The target was a Mor transcription activator domain-containing protein from Gammaproteobacteria.

Target sequence: MNVLHEIAEVIGPDMAVKLGQLMGGARLYVPAKVTEDHPFSLVLGANTAQKLCDYYCGDVIEVPCKKVFRQVRNDIISREYHSMTPEKENRANILALKYGLTSRQVLNIARLAA

Starting binder sequence: SEEEEAEILRELIELAQQIIAAAKRGEDIDELIERFREVSERLAEVDEDWGQAVLELVEKSKKHPAKAYELLKQNFKNVLKEMQ

Predicted complex (target, then binder):
């Protein structure tokens, strides 16, 4: 399982995207608890950061570099987009909200912008 | 472009270092933060979600400026390293 997939199951896909954007390419020791000023708390907020700590306590996680992160994220979004039933309400808006992106970014990822 | 992105990142790294140093000296960092925000808006034009995540972090991290800007500086350095 890709480490970003596993992280998304723990903290949700929108927070996993944020972690990948701001901490991609980092090797991160995950403590049992974090303070308000810890990088995890700054990026994710205290509650979400604690979820990450509860799951990974004592481990080092390697967040994929931004290039790999984008490839994995885009593959997941494209797969989800194409598995959804086409309707007037709109797969792009649903996935944009889920992943913390714009609908235009989702359409570009799904290769429907052109 | 990738070269445009690299230029923006180098500018942000320099500003982040200035902010970190000024914050540790107890100096007023408001003008430096405003310049950082302006360049981050240019990052958002190149990579919308990344730029918005940076801007959000800047706004949320006023209580811990040195730690936030160290995080951002490292992020930008990691990305520049990838682009080589």
């Amino acid at each position: 399982m890709n480490v970003l997939h596993e992280i998304a199951e723990v903290i949700g896909p929108d927070m996993a995207v944020k972690l990948g954007q701001l901490m991609g390419g980092a090797r991160l020791y995950v403590p049992a608890k974090v303070t308000e000023d810890h990088p995890f708390s700054l990026v994710l907020g205290a509650n979400t950061a604690q979820k990450l700590c509860d799951y990974y306590c004592g481990d080092v996680i390697e967040v994929p570099c931004k290039k790999v992160f984008r490839q994995v994220r885009n593959d997941i979004i494209s797969r989800e987009y194409h598995s959804m039933t086409p309707e007037k309400e709109n797969r792009a808006n649903i996935l944009a909200l889920k992943y913390g992106l714009t609908s235009r970014q989702v359409l570009n990822i799904a290769r429907l912008a052109a | 472009s990738e070269e445009e992105e690299a230029e923006i990142l180098r500018e942000l790294i320099e500003l982040a270092q200035q902010i970190i140093a000024a914050a540790k000296r107890g100096e007023d960092i408001d003008e430096l933060i405003e310049r950082f925000r302006e360049v981050s808006e240019r990052l958002a034009e190149v990579d919308e979600d990344w730029g918005q995540a940076v801007l959000e972090l800047v706004e949320k991290s006023k209580k811990h400026p040195a730690k936030a800007y160290e995080l951002l500086k490292q992020n930008f350095k990691n990305v520049l390293k990838e682009m080589q």

Nothing here was measured in an experiment; all structures and binding effects are computational predictions.

The first trial made the mutation A21D in the binder's first helix, where the alanine had no steady contact with the target. Predicted binding was reduced, and the starting design remained the incumbent, the best design so far. The aspartate made no steady contact either, so the interface did not explain the loss. Aspartate suits helices less well than alanine and may have unsettled the binder's own fold.

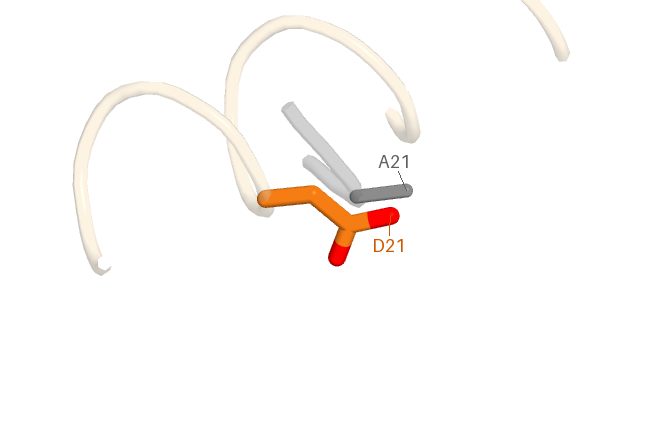
A21D, with the old side chain in gray and the new one in orange; target residues, blue in these close-ups, are too distant to appear here. Only one of the repeated predictions is pictured each time, with dashes for its possible hydrogen bonds; a bond that most other predictions lack is treated as absent in the text.

Trial 2 tried L72F in helix 4, at a leucine that only grazed the target's L22. The result was a large predicted loss. The variant could not be placed on the target with confidence, leaving no new contacts to interpret. One possibility is that the rigid aromatic ring needed more room than this position offered.

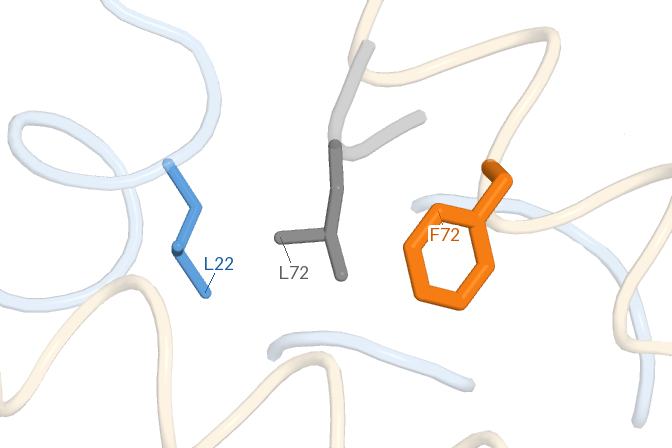
L72F beside the target's L22, with the variant overlaid on the incumbent's pose.

Next came K67Y, also in helix 4. The lysine lay against the target's D37 and formed a salt bridge with it. This mutation was predicted to be very harmful, and no reliable bound arrangement emerged. Tyrosine can offer packing and a hydrogen bond but has no positive charge, which suggests that the charge pairing with D37 mattered.

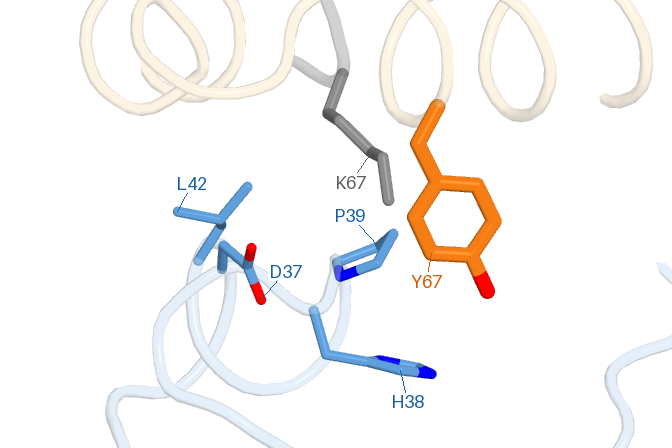
K67Y with the target's D37, H38, P39 and L42.

Trial 4 combined D47E, L57D, K60H and S61R. Binder D47 formed salt bridges with the target's K66 and R70, L57 rested on target L42, K60 sat near the similarly charged target K18, and S61 had no steady partner. Predicted binding was greatly reduced, and the binding mode became uncertain. Putting a charged aspartate against a hydrophobic leucine made L57D a plausible culprit, although the four effects could not be separated.

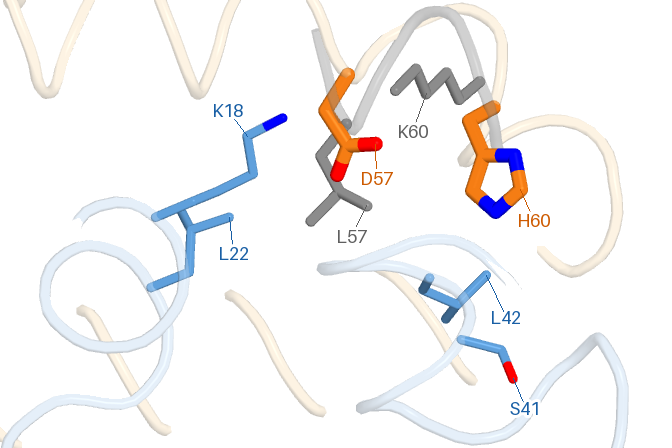
L57D and K60H overlaid on the incumbent's pose, with the target's K18, L22, S41 and L42.

In trial 5, H64V replaced a loop histidine that hydrogen-bonded to the target's E36 and packed against its E36, D37 and L42. This was a predicted loss. Valine kept only the contact with L42. A short hydrophobic side chain could apparently serve the leucine, but it offered little to the two acidic residues.

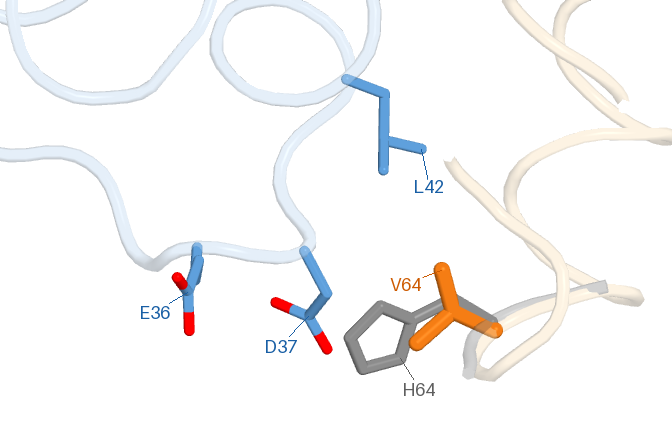
H64V with the target's E36, D37 and L42.

Trial 6 made I20V in helix 1, at a position with no steady target contact. The mutation was predicted to be helpful, and this variant became the incumbent. Valine did not engage the target either, so the contacts left the gain unexplained. Removing one carbon may have adjusted how the binder's helices fitted together.

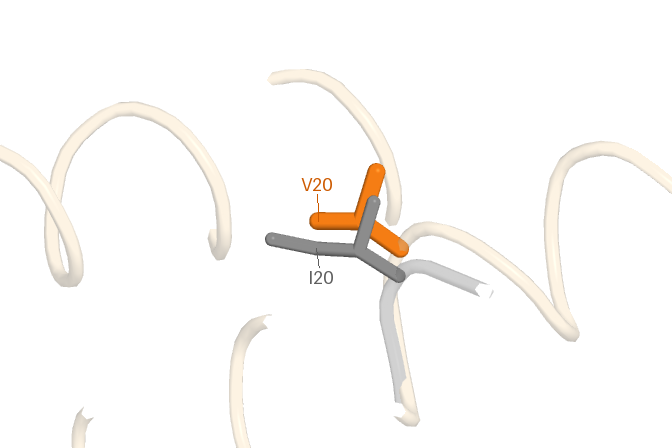
I20V, with no target residue near enough to be drawn.

Trial 7 added E5L, V54I, K63R and V79P to that design. Binder E5 had no steady contact, V54 and K63 brushed the target's L22 and E36 respectively, and V79 in helix 4 leaned on target K66. A large predicted loss followed. P79 only grazed target G24, I54 still brushed L22, and L5 and R63 had no steady partners.

Elsewhere, binder D47 lost its salt bridge to target K66, and W50 left target Q21 to hydrogen-bond with the backbone of L22. Binder L57 gained packing on target P39, and K60 a hydrogen bond to the backbone of target L42. Proline cannot donate the backbone hydrogen bond that a helix relies on, so V79P may have driven this rearrangement, though it was not tested alone.

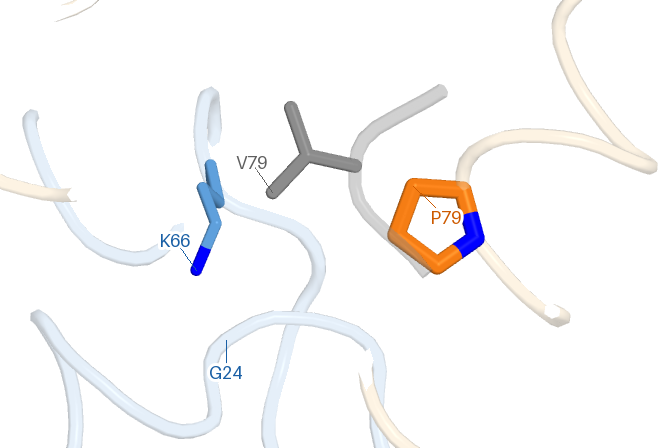
V79P with the target's G24 and K66.

Trial 8 brought together E14S, D49A and Q52N. Of the original residues, only D49 in helix 3 engaged the target, with a hydrogen bond to its Q21, salt bridges to R70 and R73, and packing against L101. Predicted binding was improved, and all three mutations were carried forward.

The backbone of A49 now hydrogen-bonded to the backbone of target G100, which N52 also touched lightly. Binder E82 gained packing on target K66, while W50 lost a hydrogen bond to the backbone of target Q21. A small, helix-friendly alanine may have let the two main chains approach each other, making up for the lost salt bridges, but the credit belongs to the set.

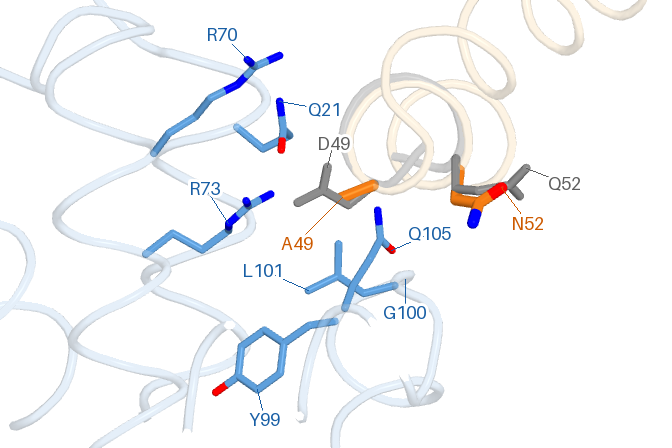
D49A and Q52N among target residues including Q21, R70, R73, G100 and L101.

In trial 9 the mutations were D47R, A53G, E56D and E82D. Binder D47 and E56 formed salt bridges with the target's R70 and K18 respectively, and A53 sat against target L22. E82 packed on the target's C65 and K66 and hydrogen-bonded to the backbone of its K66 and K67. The combination was predicted to be very harmful and gave no trustworthy complex. Reversing a charge, removing a packing methyl group and shortening two acidic side chains could each have contributed.

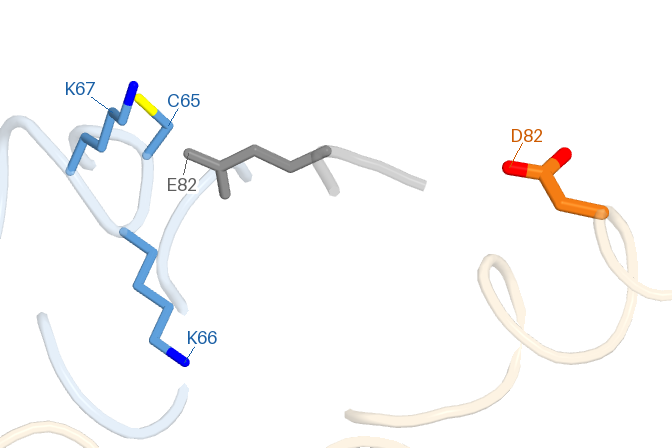
E82D overlaid on the incumbent's pose, with the target's C65, K66 and K67.

Trial 10 tested A49L, H64N, K67R and N75K. Binder A49 held the backbone bond to target G100, H64 lay across the target's E36, D37 and L42, and K67 paired with target D37. N75 hydrogen-bonded to the target backbone at Q21 and L22 and packed on L22. Predicted binding fell sharply, with no dependable placement of the binder. Among several possible causes, a long, charged lysine was unlikely to reproduce the close backbone bonds of asparagine's compact amide.

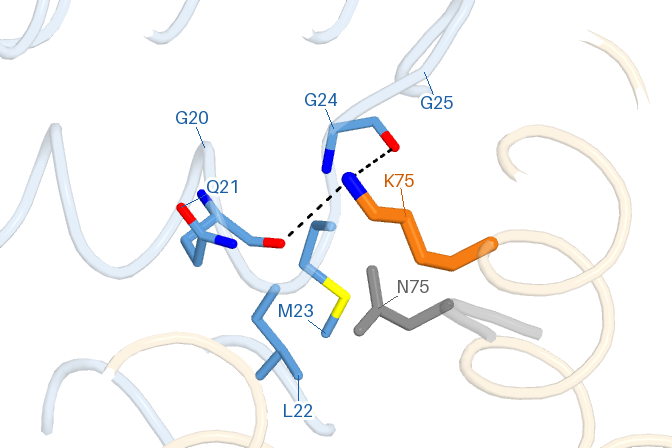
N75K beside the target stretch from G20 to G25.

D47Y, H64W, L72M and E82D made up trial 11. On the target, D47 had paired with R70, H64 had covered E36, D37 and L42, L72 had grazed L22, and E82 had gripped the stretch from C65 to K67. The predicted loss was large, and the bound arrangement could not be resolved. A missing charge, a bulkier ring in the loop or a shorter reach at position 82 might have been responsible.

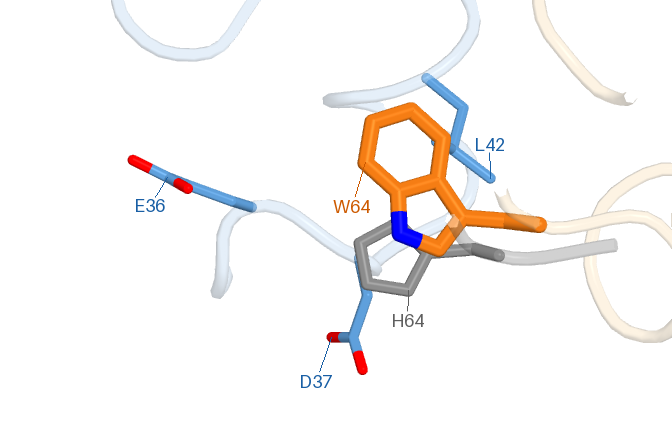
H64W with the target's E36, D37 and L42.

Trial 12 made the single mutation L72Q, replacing the leucine that lightly touched target L22. It was predicted to be harmful. Glutamine formed a hydrogen bond to the backbone of L22, binder N75 gained one to the backbone of target G24, and N78 settled against target G25, but L71 lost its packing on target V43. The new polar contacts apparently did not repay the lost hydrophobic one. Together with L72F, this suggested that leucine's shape and nonpolar character helped position helix 4.

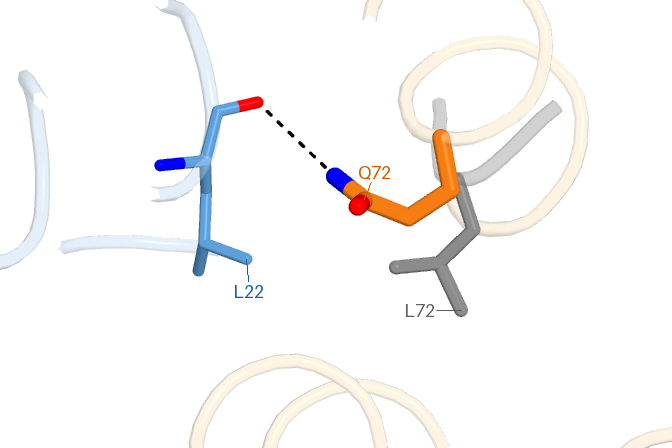
L72Q with the target's L22.

In trial 13, E2D shortened a glutamate near the binder's N terminus that had no steady target contact. Predicted binding was essentially unchanged, and the incumbent kept E2. Aspartate also found no partner, and retaining the charge away from the interface probably left little to change.

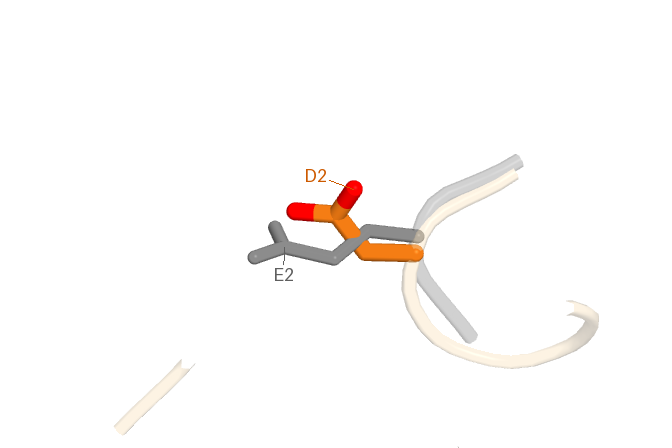
E2D, with no target residue close enough to show.

Trial 14 combined E56Y, L57T, K67L and E82R. The first three original residues contacted the target's K18, L42 and D37 respectively, while E82 held the target backbone at K66 and K67. Predicted binding was much reduced, and no convincing pose was found. The set removed the charges behind two salt bridges and put an arginine beside two target lysines, so poorer charge matching was a likely factor.

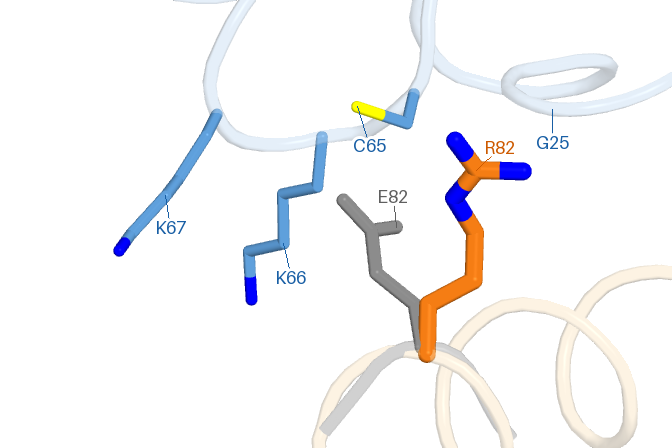
E82R overlaid on the incumbent's pose, with the target's G25, C65, K66 and K67.

Trial 15 introduced E5P, R37K, E38K and E48Q. In the incumbent, E5 in helix 1 formed a salt bridge with target K66, E48 in helix 3 rested on target L101, and R37 and E38 in helix 2 had no steady contacts. The outcome was a predicted gain, and all four mutations were kept.

Q48 only skimmed the target's G100, L101 and T102, and the other three had no steady partners, so the contacts did not account for the improvement. The binder's less negative charge may have played a part. Proline is also generally easier to accommodate near the start of a helix than deep within one.

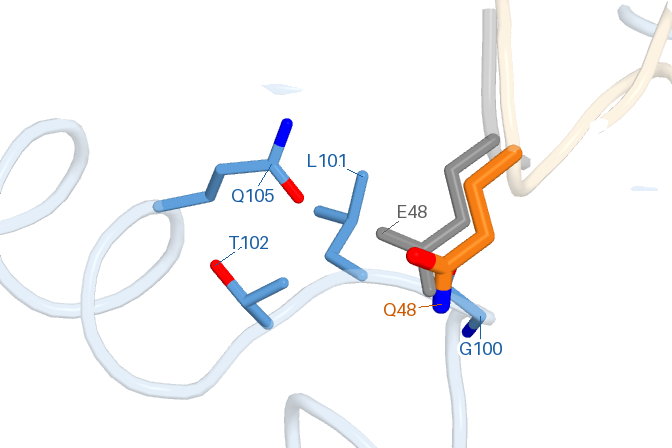
E48Q with the target's G100, L101, T102 and Q105.

Trial 16 tried Q48L, A49S, L57I and E82D. Binder Q48 skimmed the target loop around G100, A49 bonded to that loop's backbone, L57 lay on target L42, and E82 held the target stretch from C65 to K67. The set was predicted to be very harmful.

The binder shifted on the target: L48 grazed G100, S49 packed there without the backbone bond, I57 met L22 instead of L42, and D82 kept only its contact with C65. Binder D47 and W50 also lost their interactions with target K66, and H64 came off target L42. Aspartate may have been too short to preserve glutamate's hydrogen bonds, though any of the four mutations could have prompted the shift.

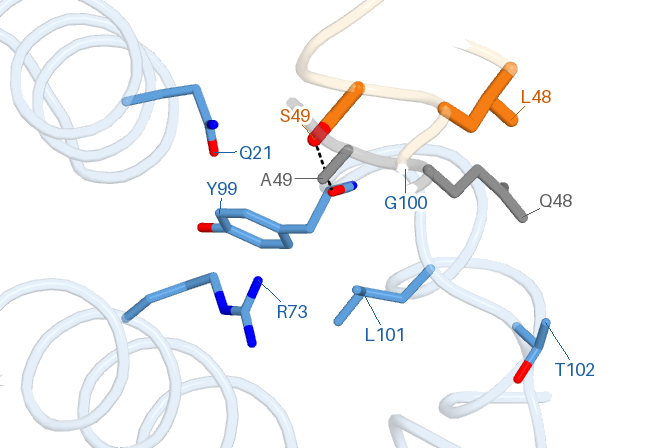
A49S and Q48L with the target's Q21, R73, Y99, G100, L101 and T102.

The best design overall was the one from trial 15, carrying E5P, E14S, I20V, R37K, E38K, E48Q, D49A and Q52N. Its predicted binding was greatly improved over the start, and its interface was modelled with confidence.

Final binder sequence: SEEEPAEILRELISLAQQIVAAAKRGEDIDELIERFKKVSERLAEVDQAWGNAVLELVEKSKKHPAKAYELLKQNFKNVLKEMQ

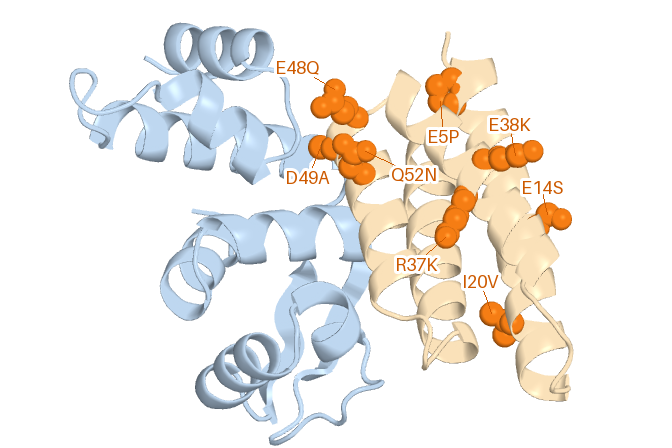
The final complex, with the target in pale blue, the binder in pale orange and side chains that differ from the start as orange spheres.

For this target, the predictions favored a hydrophobic center flanked by matched charges. In the center, binder W50 lay on the target's Q21 and K66, A53 on its L22, L57 on its L42, L71 on its P39 and V43, and V79 on its K66. Around them, acidic D47 paired with the target's K66 and R70, acidic E56 with target K18, and the binder's basic K67 with target D37. Histidine at binder position 64 spanned both acidic and hydrophobic neighbors.

The favored design also bonded to the target's backbone, through a small alanine at 49 whose main chain met G100, asparagines at 75 and 78 that reached Q21, L22 and G24, and a full-length glutamate at 82 that reached K66 and K67.

Single mutations argued against tyrosine at binder position 67, valine at 64, phenylalanine or glutamine at 72, and aspartate at 21. With less certainty, because they came in groups, the predictions also disfavored replacing D47 or L57, shortening E82 or reversing its charge, and putting proline at 79 in helix 4.